Substitutions in a minibinder against a Thermococcaceae GINS subunit domain-containing protein

Target sequence: MNEVEVSVRFVRDFGEWKAGDTTVLKVDDFRRLYAAGVVEPVGFQRFIEEVAKLTYLEMKNTEPQELPDNFYDKVKLIEEVLTARLLSGDVTALDKLKRFKNHVKKLKMTRLEKIFYRALLRPNSLEIENKLTREERELYKKWSLEIQAFLGGVGNE

Starting binder, 67 residues: MITEEDLIDAARDFWIFLFDDDTTPEEVDEAVEKLLEAFREEYGIEELENWTEEDLDDFIFEHFFKQ

Predicted complex (target, then binder):
Amino acid sequence: MNEVEVSVRFVRDFGEWKAGDTTVLKVDDFRRLYAAGVVEPVGFQRFIEEVAKLTYLEMKNTEPQELPDNFYDKVKLIEEVLTARLLSGDVTALDKLKRFKNHVKKLKMTRLEKIFYRALLRPNSLEIENKLTREERELYKKWSLEIQAFLGGVGNE
Amino acid sequence: MITEEDLIDAARDFWIFLFDDDTTPEEVDEAVEKLLEAFREEYGIEELENWTEEDLDDFIFEHFFKQ
């Protein structure tokens, strides 16, 4: 089973771990320990910056770029953490959350346009599928089938 | 061929992309000027002629995300 993993730093002693220790947790363990105030994530700011870069580059290019593994799962996790920080009184998280959501929305919209055109013009392409995330491949395959069914039904004689 | 104007335009576009409506024209101009200053300290203008668009983008990303 492939799961999203989160690099963390302990902010207090916990079991065998000491404050300052780092490790990698599965998402469910991260959520539990983060909610308990035991760990904080490491590398989330780098990922937020990466999303901004990926979105900007995606908007400049006609081909979909390959995204990191489990990309949308990581996006969801970032949104959860920023929301939790905002609710706990960290007002600086509001602007970060707004910008991050805006970048993700632009990324999704830009990629959806590219996926739609490819489903229309080059259905069933493994080359295209390899550039897409798991979620996007499902859309590409579904749209490819529906478009070809429409085209094959119209004007068949 | 990449020019200094291309660097200026790309830097402006990326800053505006980052901040959207949370930035003023003065902040944009200042950000671009600081990037140009950093570029001139590290490189010569002639090096832009040898850059790919990827090199240009990487410089801009590193400058604006530098901690």

The site lay on target helices spanning E49 to K60 and R99 to K106. The binder faced it with helix 1, the following loop and helix 4. All structures and reported effects came from computation, not measurement. Each variant was made from the best design so far, the incumbent, and compared with it. Residues belong to the binder unless marked as the target's.

1. A10N changed a helix 1 residue that grazed target Y56, and F65L a helix 4 residue resting on target E49. The variant was predicted to bind about as strongly as the incumbent, which stayed. N10 brushed target Y56 and K60, and L65 still met target E49, suggesting that this contact needed no ring.

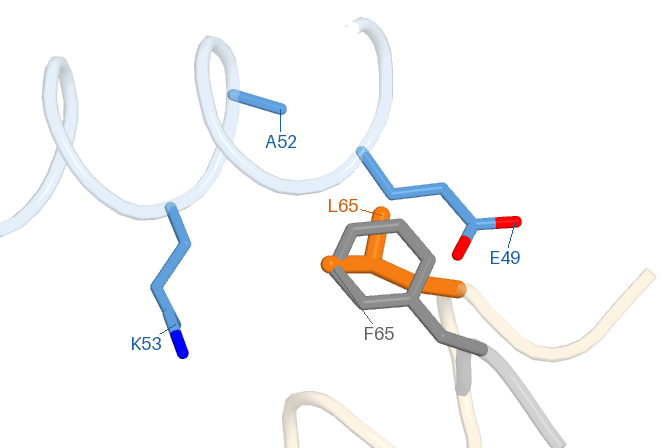
F65L beside target E49, A52 and K53, with the old side chain gray, the new one orange and target residues blue. In every panel, a dashed line is a polar contact in that particular model; the discussion ignores those that don't recur across predictions.

2. I2L, F17M, F19L and D22E came together. I2 had no steady contact, F17 lay against target A52, T55, Y56, M59 and H103, and target R99 met F19 by packing and D22 by a salt bridge. Predicted binding moved sharply downward. No reliable pose emerged, leaving the cause unresolved.

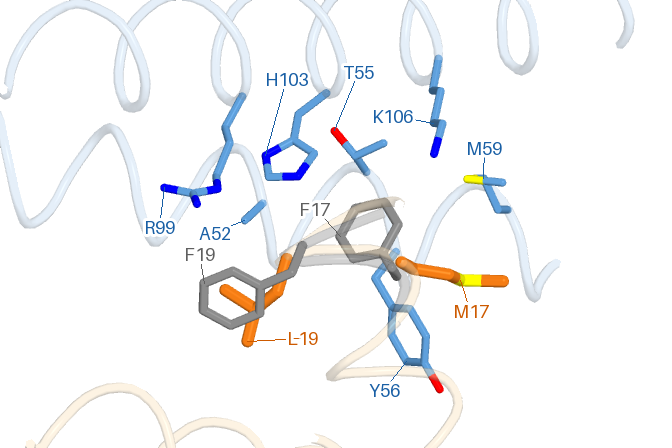
F17M and F19L laid onto the earlier pose, near target Y56, R99 and H103.

3. E53Q neutralized a salt-bridge partner of target K60, and F61L replaced a ring lying on target K53, Y56 and L57. The computed outcome was strongly negative for binding. The binder could not be placed with confidence, perhaps through losing the charge, the broad aromatic surface or both.

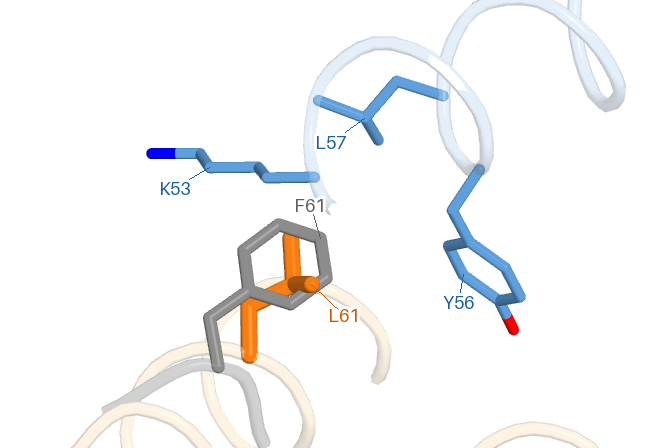
F61L with target K53, Y56 and L57.

4. L18H altered a light contact with target A52, R99 and H103, while F61M removed the ring on target K53, Y56 and L57. The variant was expected to bind far less avidly. Its pose was uncertain, though a second loss involving F61 suggested that the ring mattered.

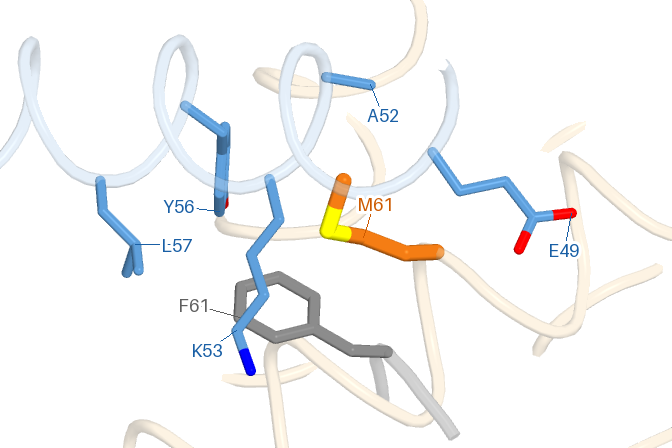
F61M near target K53, Y56 and L57.

5. A10R lengthened the residue grazing target Y56, and F19Q replaced the ring on target R99. Predicted affinity stayed about the same, and neither was kept. R10 packed against target Y56, and D13 gained packing and a hydrogen bond there, plus a salt bridge to target K60. Q19 only skimmed target R99, F17 left target M59, and D22 and D57 lost their salt bridges. Gains and losses may have cancelled.

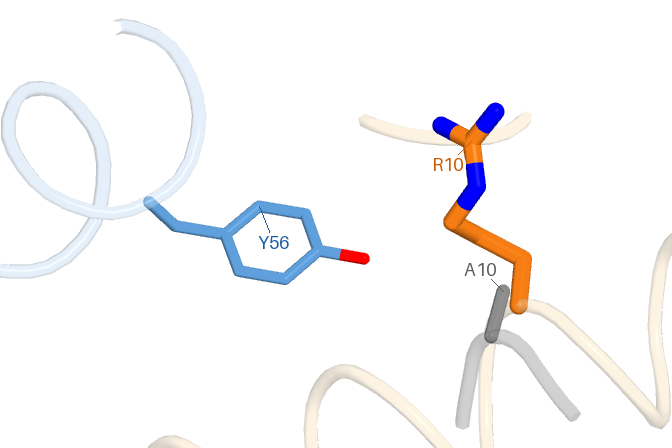
A10R beside target Y56.

6. D13T and F14Y changed residues that respectively brushed and pressed against target Y56. L18F altered a light contact with target A52, R99 and H103, and F19L the packing on target R99. The variant was predicted to bind far more weakly. No dependable pose was found; crowding from the larger side chains at 14 and 18 was one possibility.

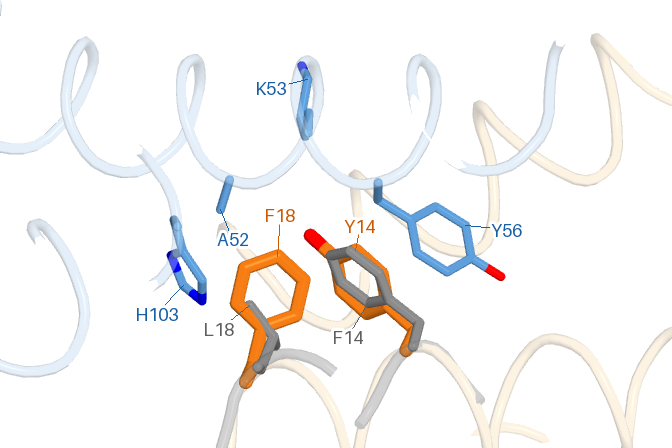
L18F and F14Y laid onto the earlier pose, with target A52, K53, Y56 and H103.

7. F17D and F19R put charges in place of rings on the target's A52 to H103 patch and R99, respectively. D57N changed a contact with target L57 and K60, and F65I one with target E49. The direction of predicted binding was steeply downward. The pose was unresolved, but burying aspartate or setting arginine beside target R99 could each have been costly.

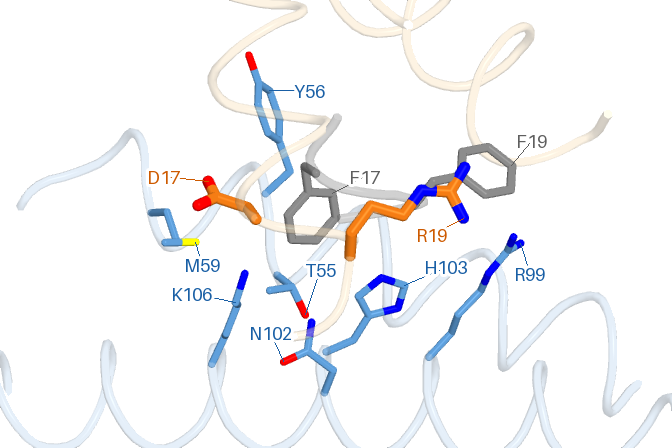
F17D and F19R near target Y56, M59, R99 and H103.

8. F14I, F17S and F61Y altered three rings around target Y56, and L18D charged a residue skimming target A52, R99 and H103. The computed result was heavily negative for binding. No trustworthy pose remained, plausibly because so much nonpolar surface went at once.

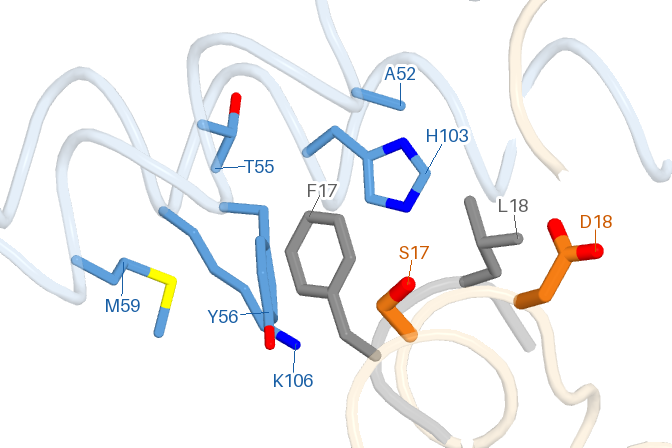
F17S and L18D laid onto the earlier pose, near target A52, Y56 and H103.

9. F17L put a branched side chain in place of the ring among target A52, T55, Y56, M59 and H103. D57A truncated a residue touching target L57 and paired with target K60. The variant was expected to bind much less avidly. Its placement was uncertain; leucine may have fitted poorly, but its effect was not isolated.

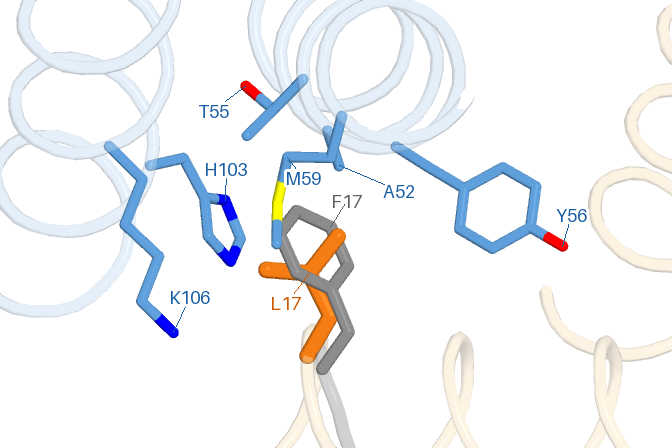
F17L among target A52, T55, Y56, M59 and H103.

10. D13E, L18A and D20T changed light contacts with target Y56, the target H103 area, and target N102 and K106, respectively. E53M removed a charge paired with target K60. Predicted affinity fell steeply, with no reliable pose. As in variant 3, E53 was lost, although several small losses might also have added up.

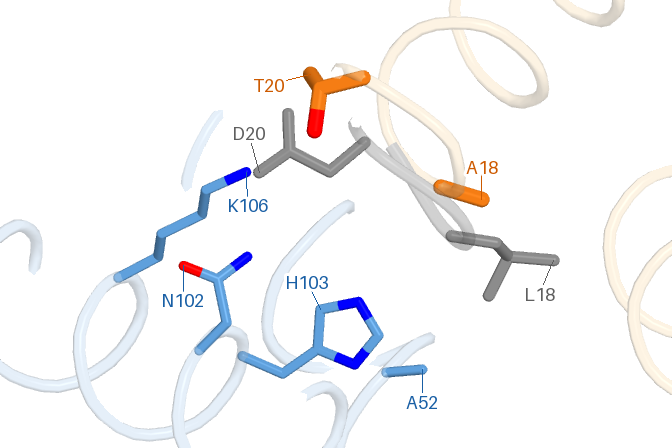
D20T and L18A with target A52, N102, H103 and K106.

11. A10Y enlarged the residue grazing target Y56, and F17Y added a hydroxyl to the ring between target Y56 and H103. The variant was predicted to bind far less strongly. No convincing pose emerged. A buried hydroxyl without a partner, or excess bulk at 10, could have been responsible.

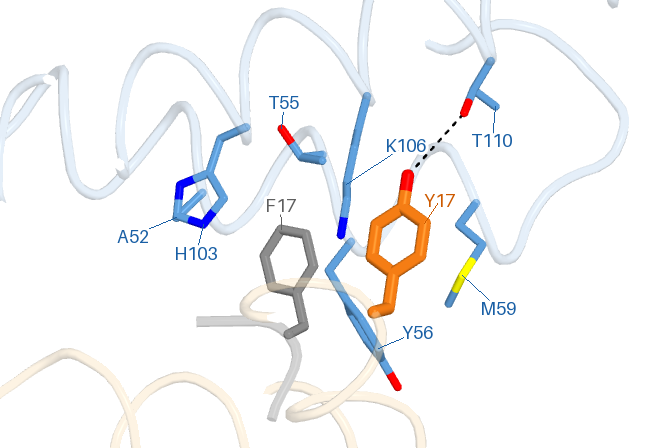
F17Y near target T55, Y56, M59, H103 and T110.

12. F17M replaced the ring on target A52, T55, Y56, M59 and H103, and F19Y added a hydroxyl to the ring on target R99. Predicted binding moved upward, and this became the incumbent. M17 kept those contacts except target M59, and Y19 stayed on target R99. Backbone hydrogen bonds now linked M17 to target K106 and L18 to target H103. Flexible methionine may have let the helix settle, but F17M also appeared in variant 2, so its companions evidently mattered.

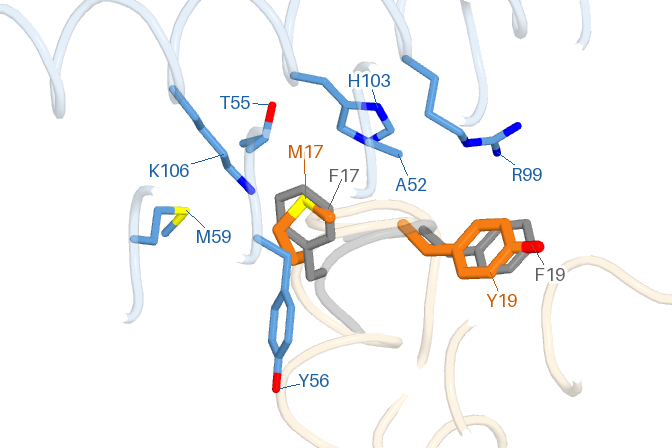
F17M and F19Y near target Y56, R99, H103 and K106.

13. D57N neutralized a salt-bridge partner of target K60, and F65L replaced a ring now resting on target E49 and K53. The computed outcome was positive for binding, and both were carried forward. L65 kept that packing, while N57 gave up the bridge and only brushed target Y56 and L57. These contacts did not explain the gain.

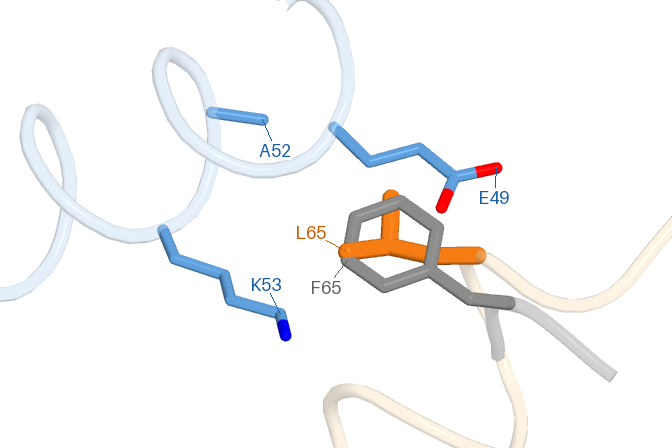
F65L with target E49, A52 and K53.

14. D13G and I16V changed residues grazing target Y56 and K106, respectively. N57Y enlarged a light contact with target Y56 and L57, and F61Y modified the ring on target K53, Y56 and L57. The variant was expected to bind far less avidly. With no dependable pose, helix loosening by glycine and crowding by the tyrosines remained conjectures.

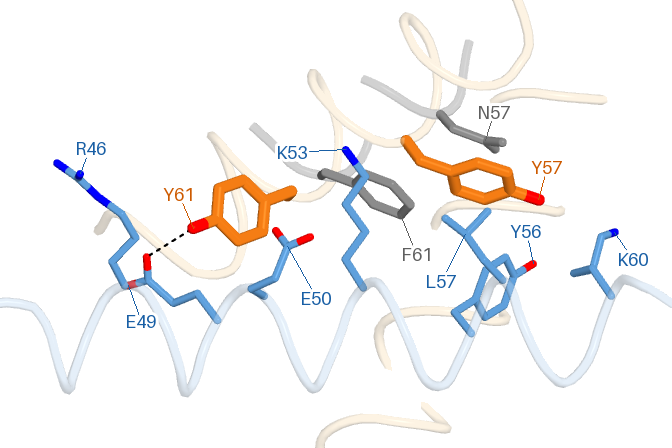
F61Y and N57Y near target K53, Y56, L57 and K60.

15. I16R charged a residue skimming target K106, and T23V changed a loop residue with no steady contact. Predicted affinity went down. R16 still skimmed target K106 and V23 stayed clear, but M17 lost its packing against target H103. Repulsion between arginine and lysine may have shifted the helix.

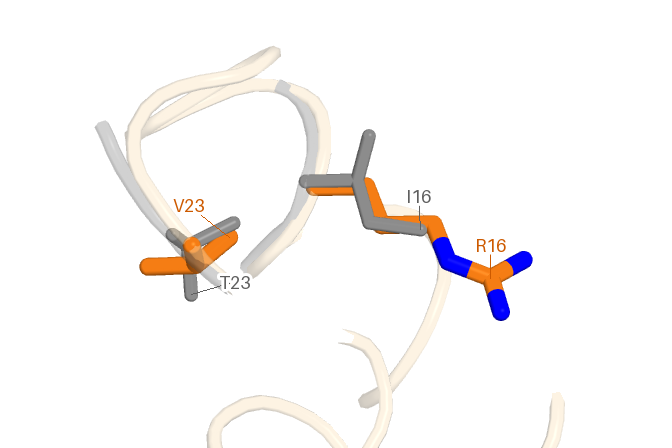
I16R and T23V, with no target residue close enough to draw.

16. A10N changed the residue grazing target Y56, alongside A11G, W15Y and T23V at positions without steady target contact. The variant was predicted to bind more strongly and became the incumbent. N10 hydrogen-bonded to target Y56 and K60, and D22 regained its salt bridge to target R99. The amide plausibly suited those polar tips, but A10N brought no gain in variant 1, so the surrounding substitutions may have contributed.

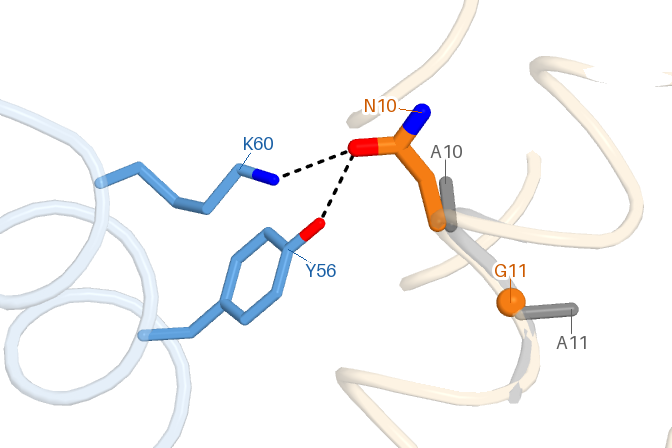
A10N and A11G with target Y56 and K60.

17. N10W replaced the hydrogen-bond partner of target Y56 and K60, and F14W enlarged a ring on target Y56. D22Q neutralized the partner of target R99, and N57M changed a light contact with target Y56 and L57. Predicted binding turned sharply downward. No reliable pose was obtained, possibly because bulky indoles arrived as polar pairings were removed.

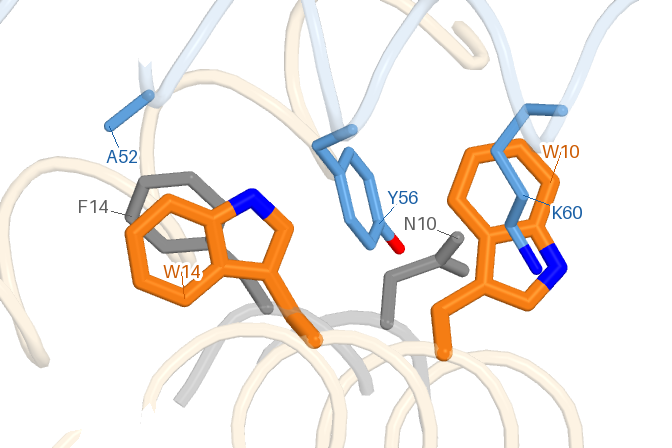
F14W and N10W with target A52, Y56 and K60.

The best design was variant 16, carrying A10N, A11G, W15Y, F17M, F19Y, T23V, D57N and F65L. It was predicted to bind far better than the start, with a confidently modelled interface.

Final sequence: MITEEDLIDNGRDFYIMLYDDDVTPEEVDEAVEKLLEAFREEYGIEELENWTEEDLNDFIFEHFLKQ

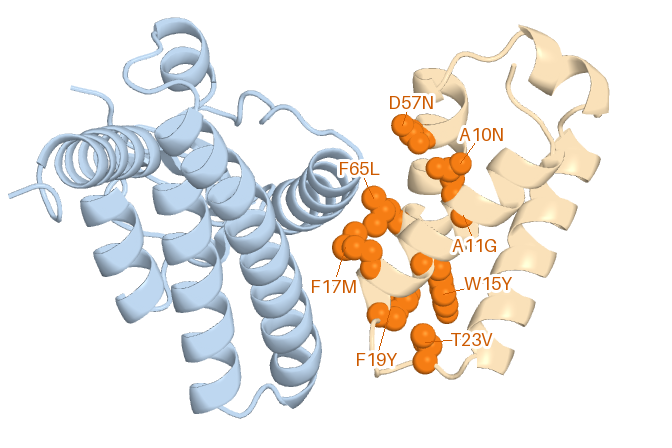
The final complex, with the target pale blue, the binder pale orange and side chains that differ from the start as orange spheres.

The predictions favored nonpolar packing around target Y56, supplied by F14, M17 and F61, with L65 on target E49 and K53. Methionine at 17 was favored together with tyrosine at 19 against target R99, and backbone hydrogen bonds tied M17 and L18 to target K106 and H103. Around this center they favored polar partners: asparagine at 10 for target Y56 and K60, and aspartates at 13, 20 and 22 for target K60, K106 and R99, respectively. An acid at 57 was dispensable.

They disfavored variants that replaced F14, L18, E53 or F61, put aspartate, serine, leucine or tyrosine at 17, placed a large aromatic at 10, or set arginine at 16 beside target K106. No substitution was tried alone, so each of these preferences remained an inference from combinations.